# Designing an antibody Fv against a methyltransferase domain-containing protein

The target, a methyltransferase domain-containing protein from unclassified Acidobacteriota (possibly a single domain): MLTNDDKRFFDEEKSLHEEKYLAGTNPRQQSGFGRDERDWERFRRPVAAPVEKDGTFLDVGCANGLLMESVVCWAAERGHSIEPYGLDISEKLAEIARQRLPPWRDRIFIGNALLWEPPSTFDFVRTEMVYVPNRRRQEYLERLLERVVAPGGRLIVCSYGSSRPEGARAESLVEEIQDWGLPVDGIHDVVSAEHGFVITRVISVAR

The starting Fv, numbered sequentially along each chain: VH: EVQLVESGGGLVQPGGSLRLSCAASGFTIRNSYIHWVRQAPGKGLEWVAATYPSRNEITYADSVKGRFTISADTSKNTAYLQMNSLRAEDTAVYYCARGLGSGDDNKAYWGQGTLVTVSS VL: DIQMTQSPSSLSASVGDRVTITCRASQSISIFVAWYQQKPGKAPKLLIYSAATLESGVPSRFSGSRSGTDFTLTISSLQPEDFATYYCQQYYDLWTFGQGTKVEIK

None of these antibodies has been made or assayed, so every structure and binding effect is a prediction.

## The light-chain contacts and CDR-H3

Q: Light-chain Thr53 rests against target Ser81, and light-chain Tyr92 against target Pro102. What happens with aspartate in place of Thr53 and valine in place of Tyr92?

A: The design ranks far worse than the start, which remains the running best. No reliable binding position emerges. The added charge or the lost ring could be responsible.

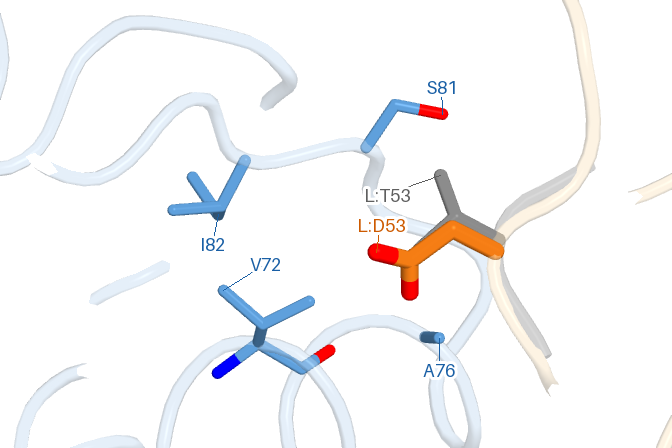
Aspartate (orange) in place of light-chain Thr53 (gray), overlaid on the earlier pose near target Ser81 and Ile82 (blue). The close-ups each come from a single predicted structure, whose polar contacts are dashed; the text counts only contacts that most of the models share.

Q: Light-chain Tyr49, in the framework, hydrogen-bonds to target Glu83. How does tryptophan in place of Tyr49 fare?

A: The mutation is expected to hurt and is dropped. The modelled complex is uncertain, but the larger ring, lacking a hydroxyl, probably cannot reproduce that bond.

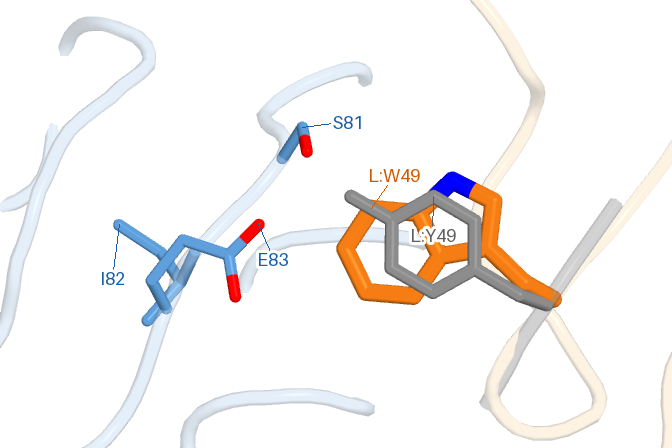
Tryptophan in place of light-chain Tyr49, beside target Ser81, Ile82 and Glu83.

Q: Heavy-chain Asn106 hydrogen-bonds to target Glu83 and touches Arg107, while light-chain Ile31 nestles among target Glu69, Val72, Cys73 and Trp104. What about tyrosine in place of both Asn106 and Ile31?

A: The predicted effect is strongly negative, and neither is kept. The antibody cannot be placed with confidence. A ring may overfill the space around Ile31, though either mutation could be at fault.

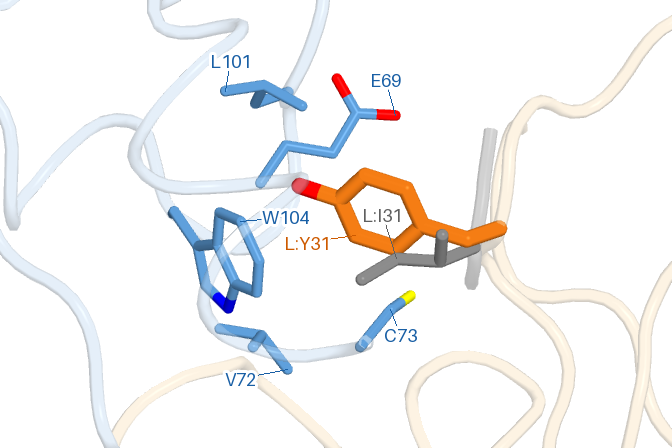
Tyrosine in place of light-chain Ile31, overlaid on the earlier pose near target Val72, Cys73 and Trp104.

Q: Light-chain Ser30 hydrogen-bonds to target Glu69, and light-chain Phe32 lies against the target loop of Leu101, Pro103 and Trp104. What follows from arginine in place of Ser30 and leucine in place of Phe32?

A: This step ranks far worse than the start and yields no dependable structure. Arginine could in principle pair with Glu69, but it may be too long here, or leucine may cover the loop poorly.

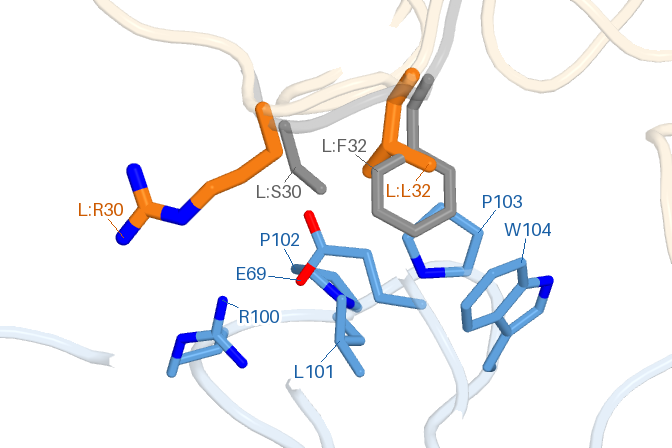
Arginine and leucine in place of light-chain Ser30 and Phe32, overlaid on the earlier pose near target Glu69, Pro103 and Trp104.

Q: Heavy-chain Asp104 grazes target Tyr85 and Arg107, and light-chain Ile31 sits between a target helix and Trp104. How do glutamate in place of Asp104 and leucine in place of Ile31 compare?

A: They rank worse and are discarded. The binding arrangement becomes unclear. Both mutations preserve chemical character, which suggests that length or branching matters at one site or both.

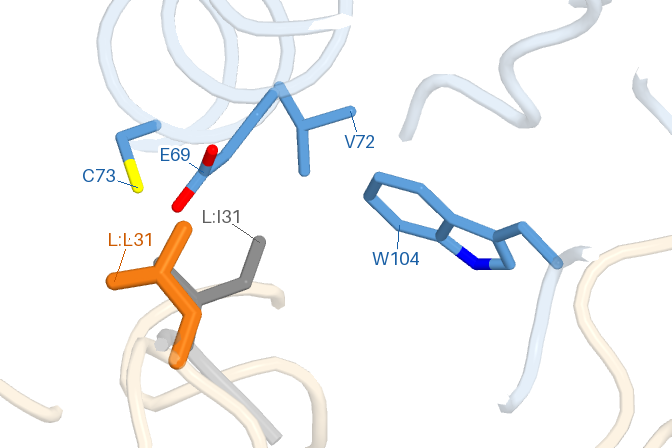
Leucine in place of light-chain Ile31, overlaid on the earlier pose near target Glu69, Val72, Cys73 and Trp104.

Q: Light-chain Phe32 meets target Leu101, Pro103 and Trp104. What does tyrosine in place of Phe32 do?

A: It is expected to hurt, so phenylalanine stays. The new contacts are uncertain, but a hydroxyl may be hard to accommodate against this nonpolar patch.

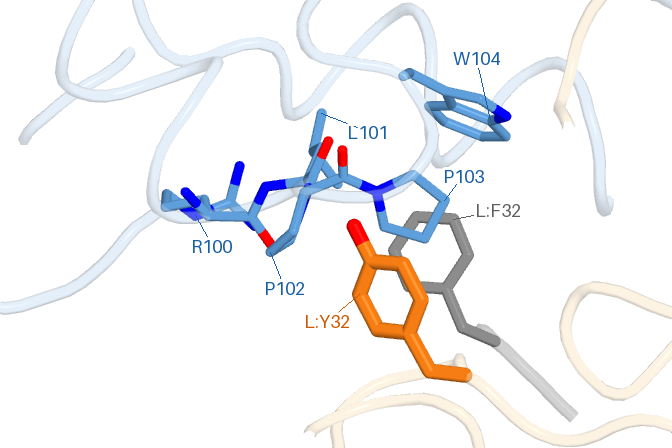
Tyrosine in place of light-chain Phe32, overlaid on the earlier pose near target Leu101, Pro103 and Trp104.

Q: Light-chain Ser30 bonds to target Glu69, and light-chain Tyr91 leans on target Pro103. What comes of asparagine in place of Ser30 and isoleucine in place of Tyr91?

A: The pair ranks far worse, leaving the start as the running best. Without a trustworthy model, a disturbed hydrogen bond and a lost ring-to-proline contact are both plausible causes.

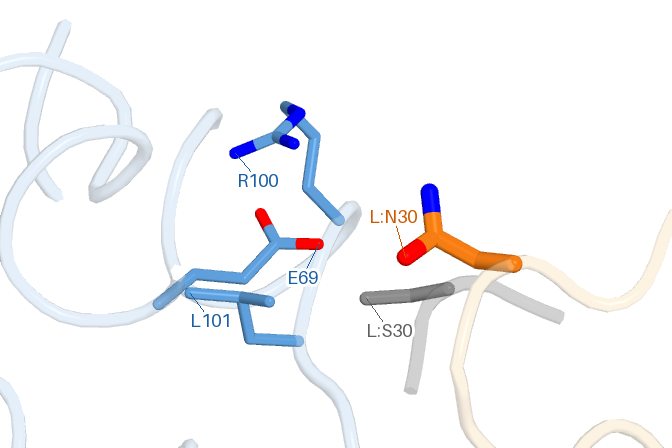
Asparagine in place of light-chain Ser30, overlaid on the earlier pose near target Glu69, Arg100 and Leu101.

Q: Heavy-chain Asn106, in CDR-H3, hydrogen-bonds to target Glu83 and presses against Arg107. What is the effect of alanine in place of Asn106?

A: The predicted effect is positive, and this design becomes the running best. Alanine only brushes those two residues, so the contacts do not explain the gain. Perhaps the hydrogen bond does not repay the cost of stripping water from asparagine.

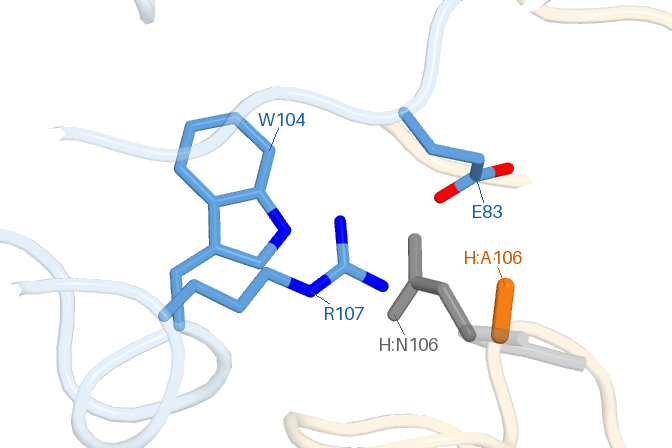
Alanine in place of heavy-chain Asn106, with target Glu83, Trp104 and Arg107.

## The heavy-chain loops and CDR-L2

Q: Heavy-chain Arg55 forms a salt bridge with target Asp106, which heavy-chain Ser102 also touches. What happens with serine in place of Arg55 and glycine in place of Ser102?

A: The design ranks worse than the running best and is set aside. Ser55 makes no lasting contact, while Gly102 gains a backbone-to-backbone hydrogen bond with target Pro103. Losing the salt bridge may outweigh that gain.

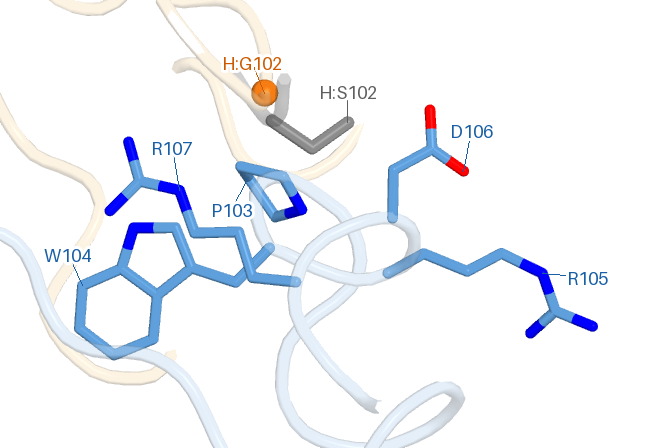
Glycine in place of heavy-chain Ser102, near target Pro103 and Asp106.

Q: In CDR-L2, light-chain Ala52 just reaches target Ala76, and light-chain Glu55 has no stable target partner. How do leucine in place of Ala52 and asparagine in place of Glu55 fare?

A: Together they are expected to help, and both join the running best. Leu52 settles against Cys73 and Glu77 on the target helix, while Asn55 remains unengaged. The added packing is a likely reason, though removing a negative charge may also contribute.

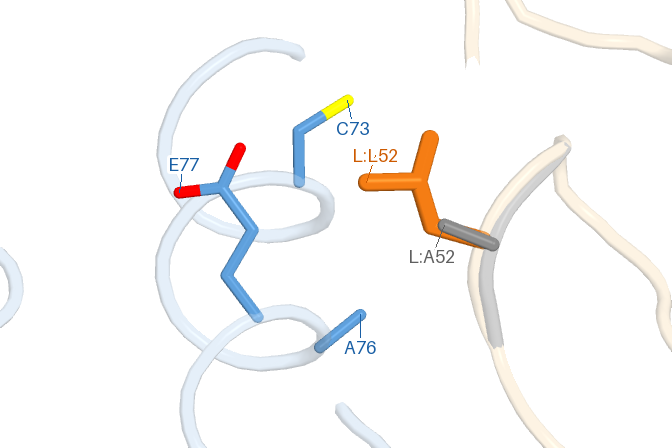
Leucine in place of light-chain Ala52, with target Cys73, Ala76 and Glu77.

Q: In CDR-H2, heavy-chain Tyr52 makes no consistent target contact, and heavy-chain Arg55 pairs with target Asp106. What about lysine in place of both Tyr52 and Arg55?

A: This step ranks better, and both lysines are carried forward. Each forms a salt bridge with Asp106. A second positive partner for the carboxylate probably explains the gain, although neither mutation is tried alone.

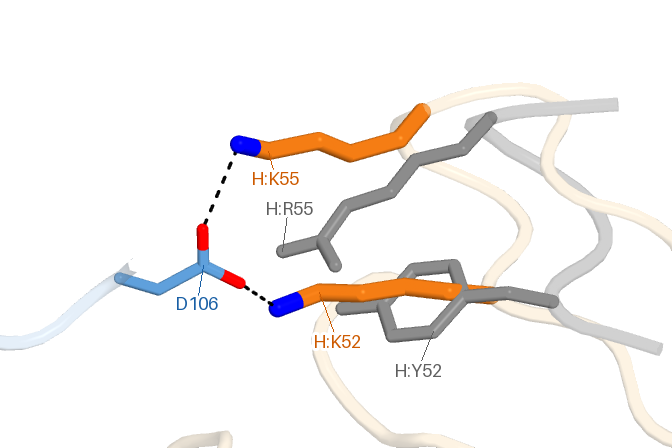
Lysines in place of heavy-chain Tyr52 and Arg55, with target Asp106.

Q: Heavy-chain Leu100, in CDR-H3, has no persistent contact with the target. What does phenylalanine in place of Leu100 do?

A: The predicted effect is roughly neutral, and leucine stays. The ring finds no steady partner either, which probably explains why little changes.

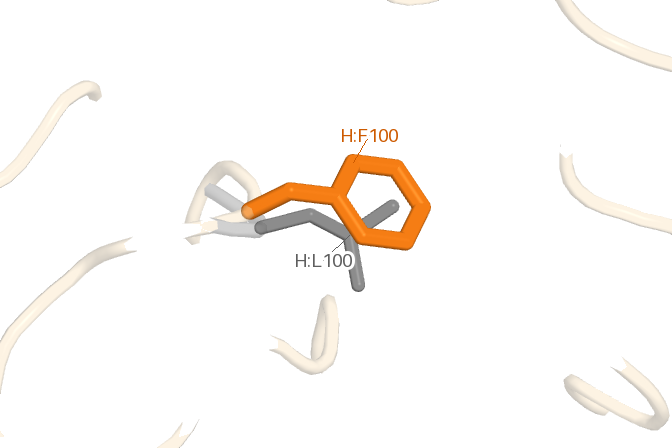
Phenylalanine in place of heavy-chain Leu100, with no target residue near enough to draw.

Q: Heavy-chain Lys55 forms a salt bridge with target Asp106. How does tryptophan in place of Lys55 compare?

A: It ranks far worse, so lysine is retained. Tryptophan lies against target Arg105 and Asp106 but cannot form a salt bridge. Together with the earlier serine variant, this suggests that the position needs positive charge more than contact area.

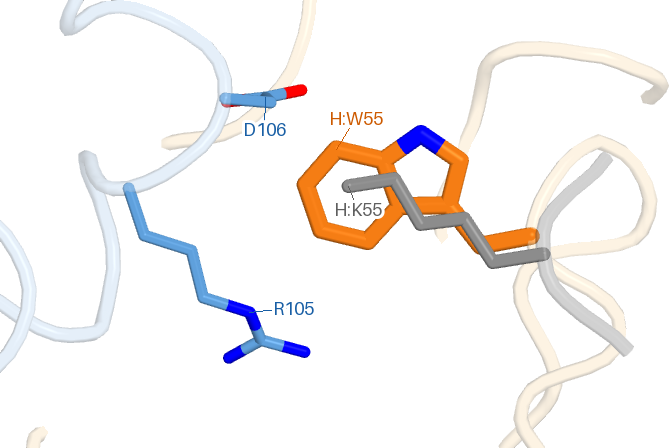
Tryptophan in place of heavy-chain Lys55, beside target Arg105 and Asp106.

## The light chain around target Trp104 and Ser81

Q: Light-chain Phe32 covers target Leu101, Pro103 and Trp104. What follows from valine in place of Phe32?

A: The mutation is expected to hurt badly and is rejected. No convincing complex is predicted. Valine is nonpolar too, but probably too short to span the patch.

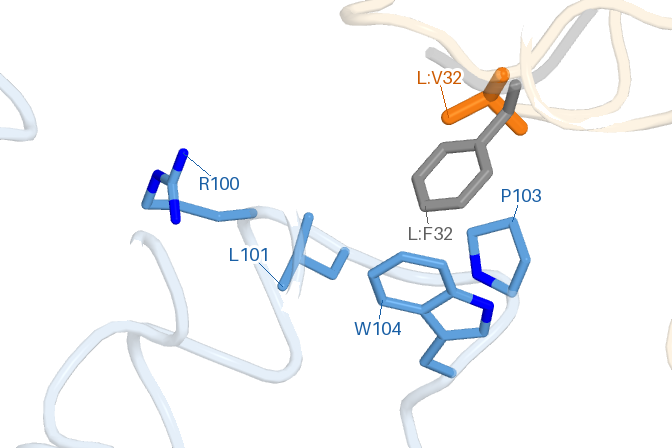
Valine in place of light-chain Phe32, overlaid on the earlier pose near target Leu101, Pro103 and Trp104.

Q: Light-chain Phe32 touches the same target loop as it does at the start. How does tyrosine in place of Phe32 fare in the current running best?

A: This time it ranks far worse, again without a reliable placement, and phenylalanine remains. Alongside the valine and leucine variants, this suggests a need for a broad ring with no polar tip.

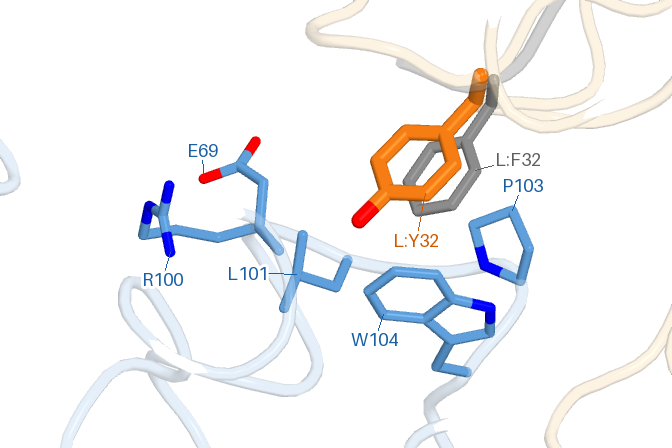
Tyrosine in place of light-chain Phe32, overlaid on the earlier pose near target Glu69, Leu101, Pro103 and Trp104.

Q: Light-chain Ser50 skims target Val72 and Trp104, and light-chain Thr53 contacts target Ser81. What happens with phenylalanine in place of Ser50 and histidine in place of Thr53?

A: The predicted effect is strongly negative, and the running best stands. The binding geometry is left unresolved. Either ring might crowd the interface. Both steps that replace Thr53 rank far worse, but neither isolates it.

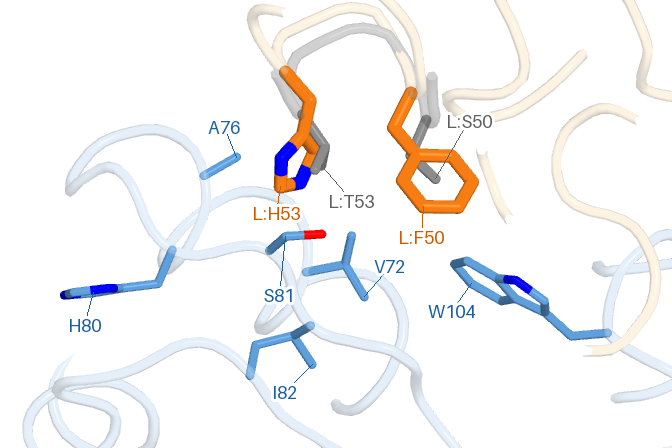
Phenylalanine and histidine in place of light-chain Ser50 and Thr53, near target Val72, Ser81 and Trp104.

## The whole interface

The overall best design carries heavy-chain Lys52, Lys55 and Ala106 with light-chain Leu52 and Asn55. It ranks far better than the start, and its interface is predicted with confidence.

Its sequence: VH: EVQLVESGGGLVQPGGSLRLSCAASGFTIRNSYIHWVRQAPGKGLEWVAATKPSKNEITYADSVKGRFTISADTSKNTAYLQMNSLRAEDTAVYYCARGLGSGDDAKAYWGQGTLVTVSS VL: DIQMTQSPSSLSASVGDRVTITCRASQSISIFVAWYQQKPGKAPKLLIYSALTLNSGVPSRFSGSRSGTDFTLTISSLQPEDFATYYCQQYYDLWTFGQGTKVEIK

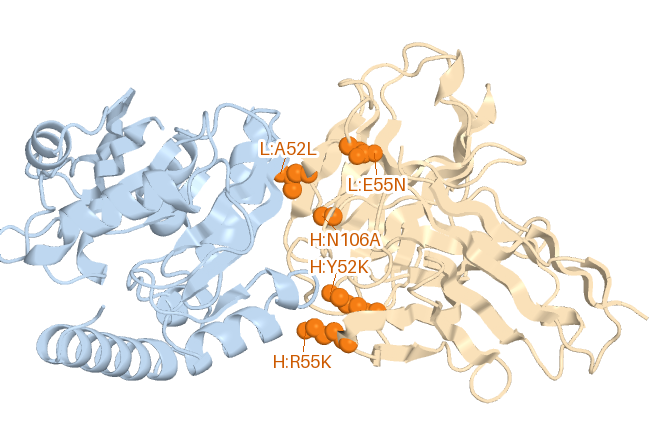
The final complex, with the target pale blue, the antibody pale orange and side chains that differ from the start as orange spheres.

The predictions favor a closely fitted light chain over the target loop from Leu101 to Trp104 and the neighboring helix. That means phenylalanine at light-chain position 32 and, on the weaker evidence of paired mutations, isoleucine at 31 and tyrosines at 91 and 92 against the target prolines. Light-chain Leu52 extends the packing along the helix. Around this core, the favored design keeps three hydroxyl-bearing residues: light-chain Ser30 at target Glu69, light-chain Tyr49 at target Glu83 and light-chain Thr53 at target Ser81.

On the heavy chain, the predictions favor positive side chains at 52 and 55, facing target Asp106, and a small alanine at 106, which in the final model rests against target Glu83. They argue against removing the charge at heavy-chain position 55, shrinking light-chain Phe32 or giving it a hydroxyl, and enlarging light-chain Tyr49. Added bulk at light-chain positions 30, 31, 50 and 53 also looks unfavorable, though it is seen only in paired mutations.